The target is a methyltransferase type 11 domain-containing protein from Candidatus Methanosuratincola: MKTRIAEDYNATAGIYDMRYREEQQLKIGFLLNRVRLRDGDTVIDAGCGTGLLLESVSERAKAWLVGIDSSIGMLREAKRKGIEADLVLGDVENMPFKDGVADAAFSVSVIQLAENPERAISEIRRITKAGGAIGISYLKRAGIEPPLAAGIRAAVHASETLKDIFITGFRED

The starting binder is a nanobody, numbered sequentially rather than by an antibody scheme: QVQLVESGGGLVQPGRSLRLSCAASGYTIYYGSTAWYRQAPGKQRELVASIFTTGRTNYADSVKGRFTISRDNGKNTVYLQMNSLKPEDTAVYYCNVDYLDYWGQGTQVTVSS

This is the structural model for those sequences.
């Protein structure tokens, strides 16, 4: 493989990164505008990618930021960008986190990629404190049933302009 | 699966030093914060020292100036250098971070005359 091929891929990756950034930022904004964040919160982003949600949270509150993603390449990019967050390589369907550790937990366009989306939602609920905030989005066409009966008291939103279903709410006891 | 394995404890006289090691697997200390905790018999586990992903460190008041937390990212290992040990430092020492659902067996440090 030649250096020119790597340089072309990097330039193309930059274009793809910028394109996905805009789309993801709209989804992130939709969730964060509907969830209260406070200084001192522990915030976990399940499927954090390159850390876009974590960056947006840091602009709103001084929180302990934790991201988990199964792609080491995504985590390396998040680290390279200088995001001050703890980054964990792992599976959103079986996260190495304590029960009830997060004041807020998020997952943006991730759970439709899981082998078992219901297990990913259950893990997000498990790691969230009782009364803690939950913000989840997933593609409308994924056919995932909203987890209204799974111990999450939430509003379900179908944006007219975004492709995702959005769930914002709180973990019940 | 995450594992954080502590070693380096022992029985030492007051005023001496020990160096504890925490070997991590399934968790990358370059990407995530790590801390040392200790638990004396009949007491709750307490935070001793933290090292954050930026390299910044924090210490409990009772160990400031005597203990130093550090890391070797290449070995995926965190250390606790404990100088000027006192009987009050006697405890089982654990390596972890608040959000992880894992606790190792720890390493015993006993400081006695």
């Amino acid at each position: 493989m030649k250096t020119r091929i790597a340089e072309d891929y990097n330039a193309t990756a930059g274009i793809y990164d910028m394109r996905y950034r805009e789309e993801q930022q709209l989804k992130i904004g939709f969730l964060l505008n509907r969830v209260r964040l406070r200084d001192g919160d522990t915030v976990i982003d399940a499927g954090c990618g390159t850390g876009l949600l974590l960056e947006s949270v840091s602009e709103r509150a001084k929180a302990w930021l934790v991201g988990i993603d199964s792609s080491i390449g995504m985590l390396r990019e998040a680290k390279r960008k200088g995001i001050e967050a703890d980054l964990v390589l792992g599976d959103v369907e079986n996260m190495p986190f304590k029960d009830g550790v997060a004041d807020a937990a998020f997952s943006v366009s991730v759970i439709q990629l899981a082998e078992n989306p219901e297990r990913a939602i259950s893990e997000i609920r498990r790691i969230t404190k009782a009364g803690g905030a939950i913000g989840i989005s997933y593609l409308k066409r994924a056919g995932i049933e909203p987890p209204l009966a799974a111990g999450i008291r939430a509003a379900v939103h179908a944006s007219e302009t975004l492709k995702d279903i959005f769930i914002t709410g709180f973990r019940e006891d | 699966q995450v594992q954080l394995v502590e070693s380096g404890g022992g029985l030492v006289q007051p005023g001496r030093s020990l160096r504890l090691s925490c070997a991590a697997s399934g968790y990358t200390i370059y990407y995530g914060s790590t801390a040392w905790y200790r638990q004396a018999p009949g007491k709750q586990r307490e935070l001793v020292a933290s090292i954050f992903t930026t390299g910044r460190t924090n210490y409990a008041d009772s160990v400031k100036g005597r203990f130093t937390i550090s890391r070797d990212n290449g070995k995926n290992t965190v250390y606790l250098q404990m100088n000027s040990l006192k009987p009050e430092d006697t405890a089982v020492y654990y390596c972890n971070v608040d959000y992880l659902d894992y606790w190792g067996q720890g390493t015993q440090v006993t400081v006695s005359s």

The site spans a helical face of the target (Ile72, Arg76, Lys79), strand residues (Trp64, Val66, Asp86, Leu87) and loop residues (Glu84, Pro96, Phe97, Lys98, Val101). The binder's CDR1 meets the helix and neighbouring strand, CDR2 lies beside it, and CDR3 reaches across the strands to the target's Pro96 loop. All structures and outcomes here are computed rather than measured.

Should the starting binder carry G32S and Y99R, its predicted affinity falls sharply. Its Gly32 only grazes the target, but Tyr99 in CDR3 lies against the target's Trp64, Val66, Phe97 and Val101 and hydrogen-bonds to Asp86. The candidate has no reliable pose. Arginine plausibly suits this greasy patch poorly, though either change could be responsible.

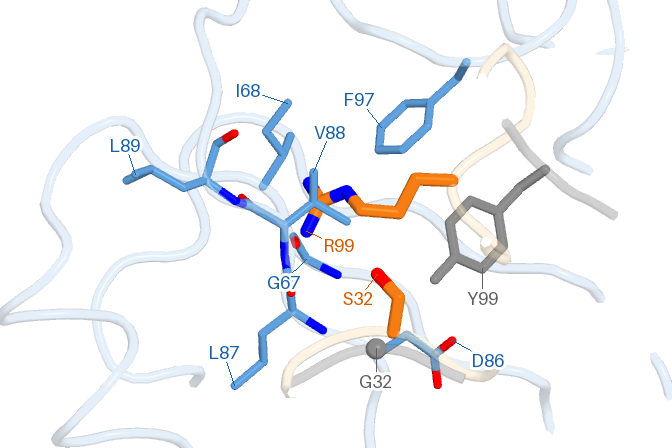
Y99R and G32S overlaid on the starting pose near the target's Asp86 and Phe97, with old side chains gray, new ones orange and target residues blue. Throughout, dashed lines are the polar contacts of just the one model drawn; the description keeps to bonds found in a majority of the models.

The Y27W and Y31G candidate is predicted to be strongly affinity-reducing, with no dependable placement. In CDR1, Tyr27 is marginal, whereas Tyr31 nestles among the target's Ile72, Arg76, Lys79 and Leu87. Glycine would leave that space empty, although the bulkier Trp27 may also contribute.

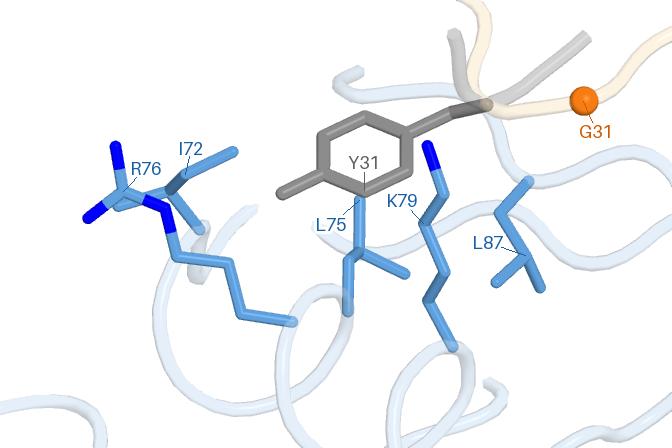
Y31G beside the target's Ile72, Arg76, Lys79 and Leu87.

The prediction is that D98Y with D101E strengthens binding. Both CDR3 positions keep their backbone hydrogen bonds, to the target's Lys98 and Pro96 respectively. The new Tyr98 adds packing against the target's Thr42 and Val101 and a hydrogen bond to Thr42, while Glu101 gives up the aspartate's contact with Phe97 and Lys98. The binder's Arg56 gains a salt bridge to the target's Glu84, and CDR3 releases Trp64. The added ring is an attractive explanation, but is not tested alone. Both changes carry forward into the current lead.

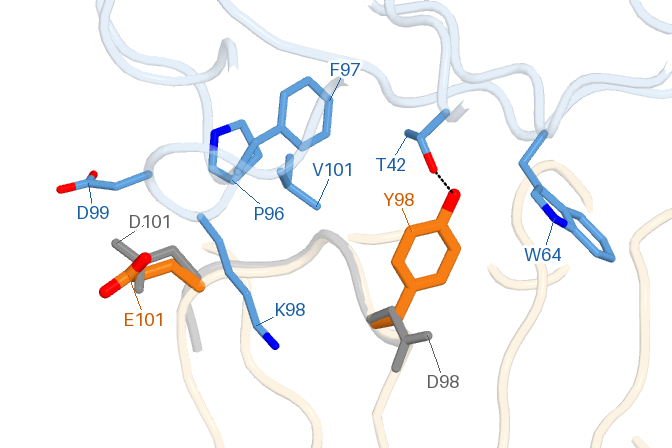
D98Y and D101E near the target's Thr42, Pro96, Lys98 and Val101.

The Y31W candidate's modelled affinity sinks below that of the current lead. Tryptophan keeps the tyrosine's contacts and also reaches the target's Leu75, but the binder's Thr53 loses its backbone hydrogen bond to Lys79. The larger ring may gain its reach by disturbing neighbouring CDR2.

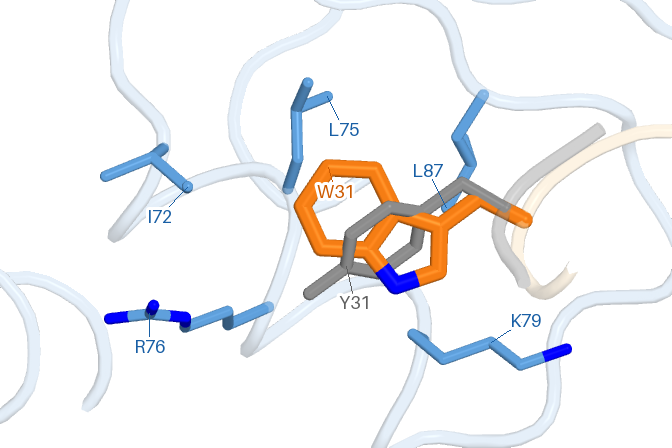
Y31W among the target's Ile72, Leu75, Arg76, Lys79 and Leu87.

Together, Y30H and L100N are expected to leave the binder holding the target far less tightly, and no convincing complex emerges. In the current lead, Tyr30 rests on the target's Lys79 and Leu100 on its Pro96. Both replacements are more polar and may cover these surfaces poorly, but their effects cannot be separated.

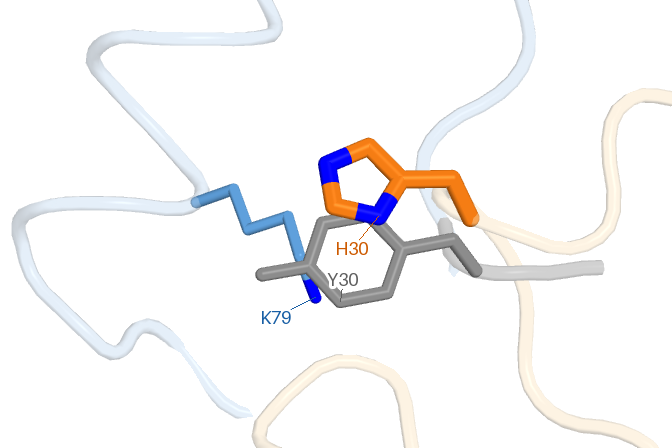
Y30H beside the target's Lys79.

The computed effect of S33G, judged against the current lead, is a large reduction in binding. Ser33 in CDR1 hydrogen-bonds to the target's Asp86 through both backbone and side chain. Glycine keeps only the backbone bond, and the binder's Arg56 loses its salt bridge. The hydroxyl, a good partner for a carboxylate, probably helps hold this region in register.

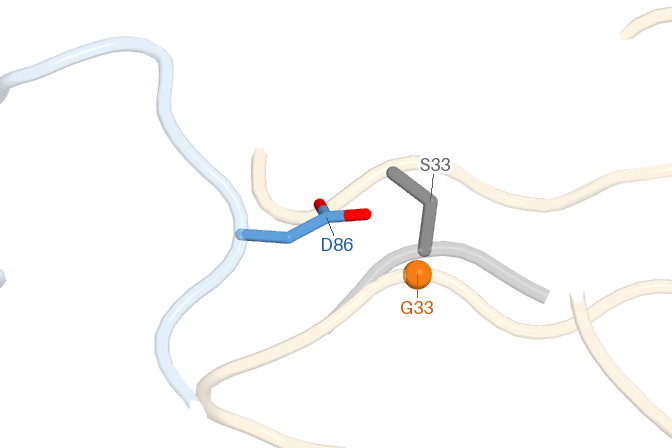
S33G beside the target's Asp86.

Should the binder carry E101M, its predicted affinity rises. Methionine retains the glutamate's backbone bond to the target's Pro96 and adds packing on Phe97, while the binder's Tyr27 settles against Val88. A flexible, nonpolar side chain likely suits the aromatic neighbour better than a carboxylate does. This candidate becomes the current lead.

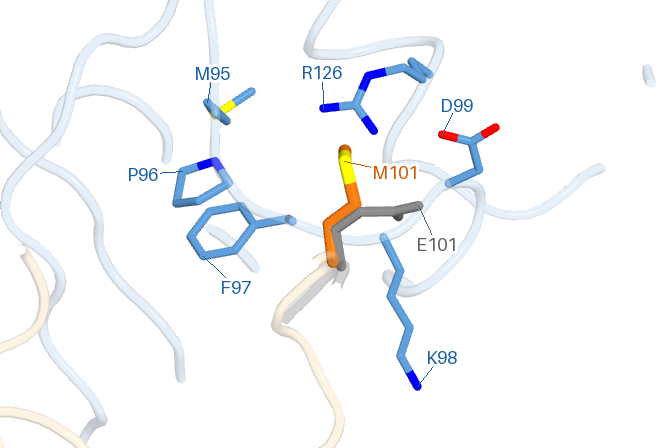
E101M near the target's Pro96, Phe97 and Arg126.

The T53L and Y99F candidate is strongly affinity-reducing in the model. In CDR2, Leu53 touches the target's Ala85 in place of the threonine's packing on Asp86 and backbone bond to Lys79. Phe99 keeps much of the tyrosine's packing but lacks the hydroxyl that bonds to Asp86. The pose shifts, and the binder's Tyr31 leaves Ile72 and Arg76. Either lost polar anchor could start this slippage.

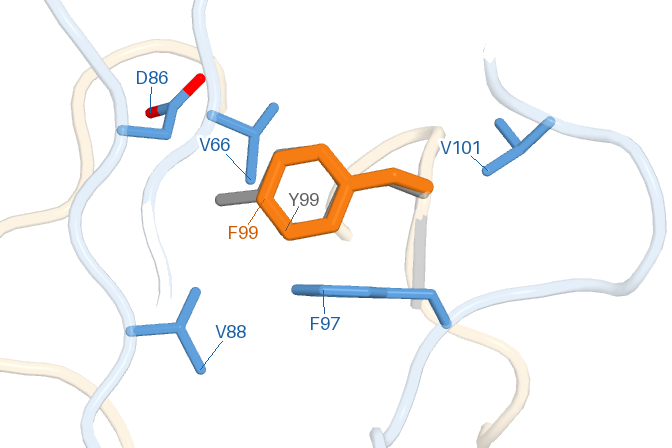
Y99F among the target's Val66, Asp86, Val88 and Phe97.

The expectation is that Y27L with S33F greatly weakens binding. The binder's Tyr27 lies on the target's Val88 and its Ser33 bonds to Asp86, but the candidate finds no trustworthy pose. Phenylalanine, like glycine, lacks the serine hydroxyl, and it may crowd the site too. The part played by Leu27 is unresolved.

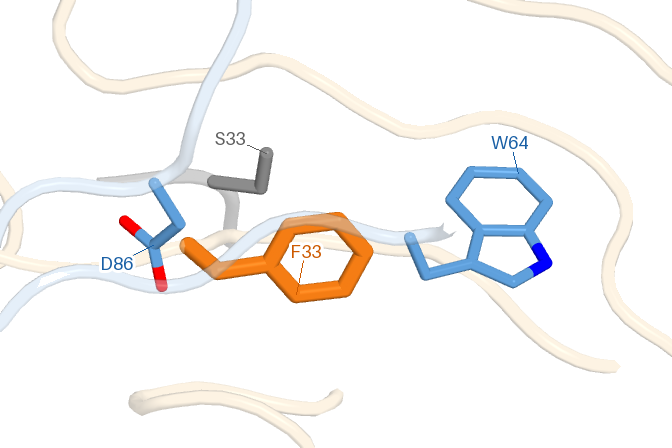
S33F near the target's Trp64 and Asp86.

With L100E, predicted affinity drops far below that of the current lead, and docking becomes uncertain. The binder's Leu100 covers the target's Pro96 and Phe97. Burying a carboxylate against these nonpolar rings would probably cost hydration with little in return.

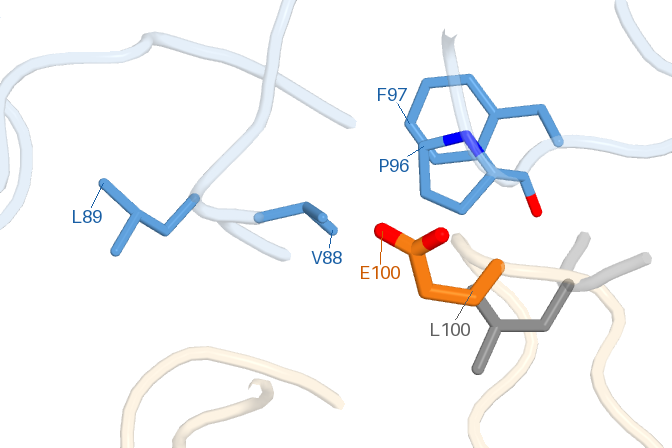
L100E overlaid on the current lead's pose near the target's Pro96 and Phe97.

Y30F is expected to leave the binder holding the target about as tightly. Phenylalanine preserves both the packing and the backbone hydrogen bond to the target's Lys79, so the tyrosine hydroxyl appears dispensable here. The current lead keeps Tyr30.

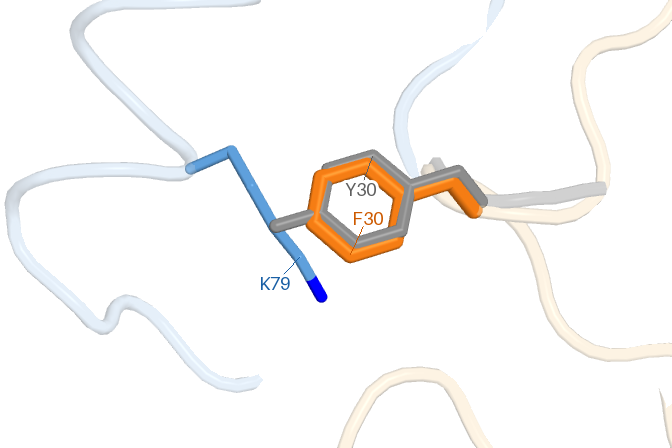
Y30F beside the target's Lys79.

The modelled effect of Y30F with Y99D is a steep reduction in binding, with no credible pose. Because Y30F alone is neutral, suspicion falls on the binder's Asp99. It removes the ring that covers the target's Val66, Phe97 and Val101, and would set a negative charge beside Asp86.

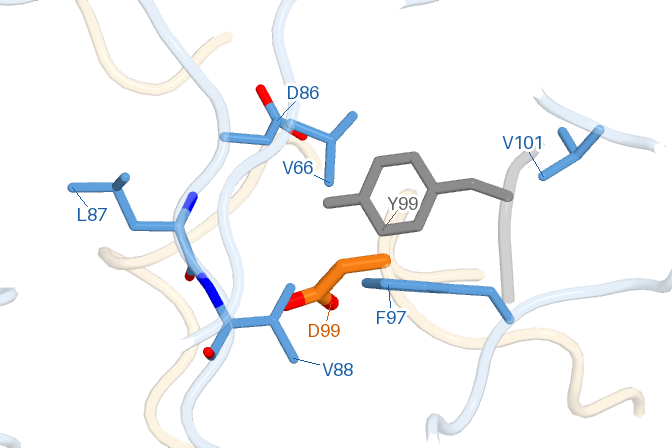
Y99D overlaid on the current lead's pose near the target's Val66, Asp86 and Phe97.

Should the binder carry Y31V and T53E, its computed affinity falls steeply, and its position is undetermined. Valine is probably too short to span the target's Ile72, Arg76, Lys79 and Leu87 as tyrosine does. Glutamate would bring a like charge to where the binder's Thr53 meets Asp86. Either could explain the loss.

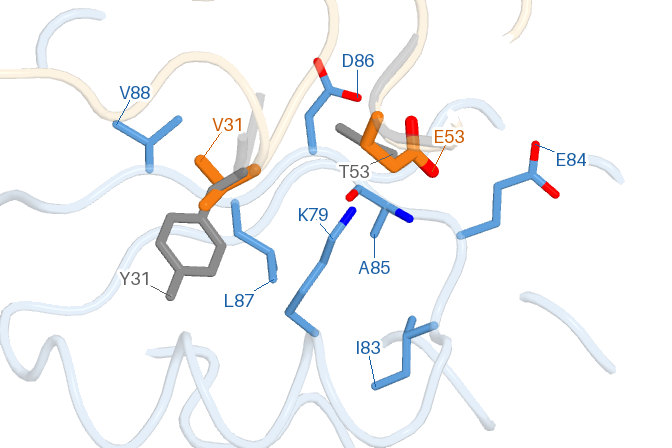
Y31V and T53E overlaid on the current lead's pose near the target's Lys79, Glu84, Asp86 and Leu87.

The Y31R candidate is predicted to be severely affinity-reducing and yields no reliable complex. Arginine has length, but it replaces the binder's aromatic ring with a positive charge beside the target's Arg76 and Lys79. Repulsion and poorer packing are both likely.

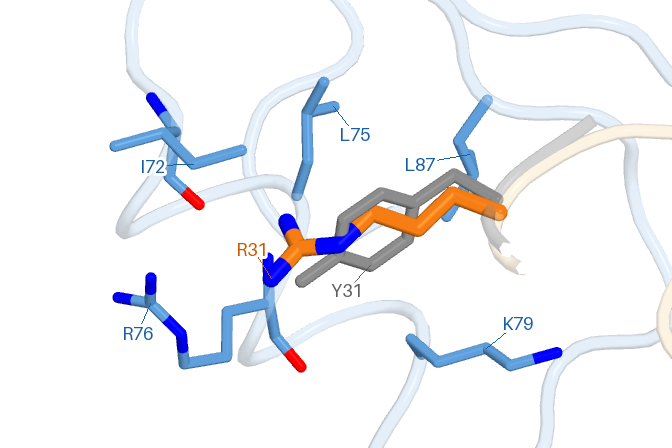
Y31R overlaid on the current lead's pose near the target's Ile72, Arg76 and Lys79.

The model suggests that L100R weakens binding drastically, leaving no settled pose. Since both charges fare badly here, the likely cause is the loss of the binder's hydrophobic cover over the target's Pro96 and Phe97.

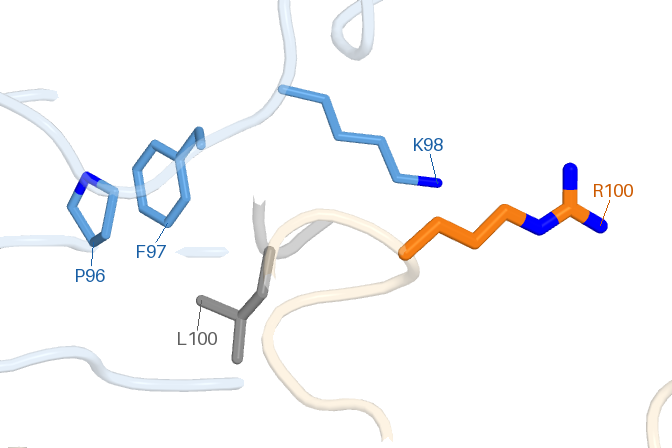
L100R overlaid on the current lead's pose near the target's Pro96, Phe97 and Lys98.

With F52Y and Y98D, expected affinity sinks far below that of the current lead. The binder's Phe52 only brushes the target's Trp64, while Asp98 would surrender the tyrosine's packing on Thr42 and Val101. Yet the starting binder docks with Asp98 and this candidate has no dependable pose, so the lost contacts do not fully explain the result.

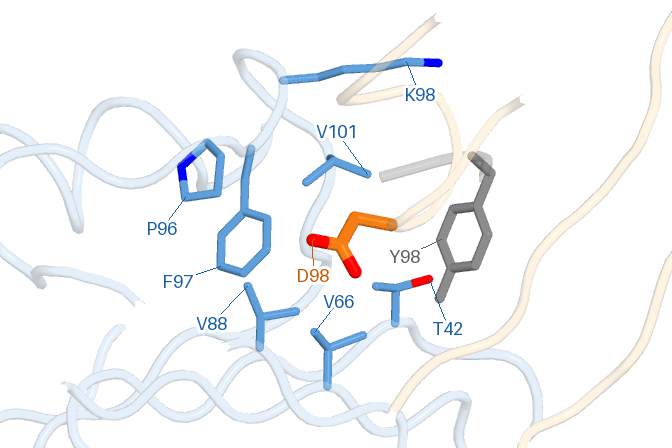
Y98D overlaid on the current lead's pose near the target's Thr42, Lys98 and Val101.

The best design overall differs from the start by D98Y and D101M. It has a confidently modelled interface and is predicted to bind far better: QVQLVESGGGLVQPGRSLRLSCAASGYTIYYGSTAWYRQAPGKQRELVASIFTTGRTNYADSVKGRFTISRDNGKNTVYLQMNSLKPEDTAVYYCNVYYLMYWGQGTQVTVSS

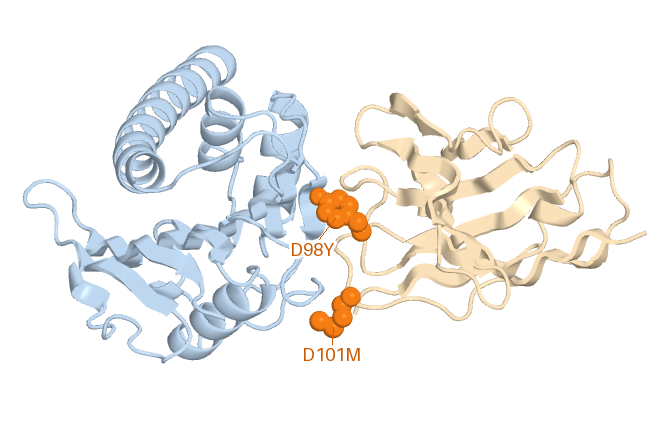
The whole final complex, with the target pale blue, the binder pale orange and the side chains that differ from the start as orange spheres.

Against this target, the predictions favor aromatic and hydrophobic packing held in place by well-positioned hydrogen bonds. In the binder's CDR1, they favor tyrosine at 31 against the target's helix, serine at 33 to engage Asp86, and either tyrosine or phenylalanine at 30. In CDR3, they favor leucine at 100 and methionine at 101 over the target's Pro96 and Phe97. Tyrosines at 98 and 99, which combine packing with hydrogen bonding, and the small Thr53 in CDR2 also appear worth keeping, though that evidence comes from paired changes.

The predictions disfavor charge at binder positions 100 and probably 99, arginine or the bulkier tryptophan at 31, and loss of the hydroxyl at 33. Added contact seems to help when it preserves the backbone hydrogen bonds to the target's Lys79, Leu87, Pro96 and Lys98.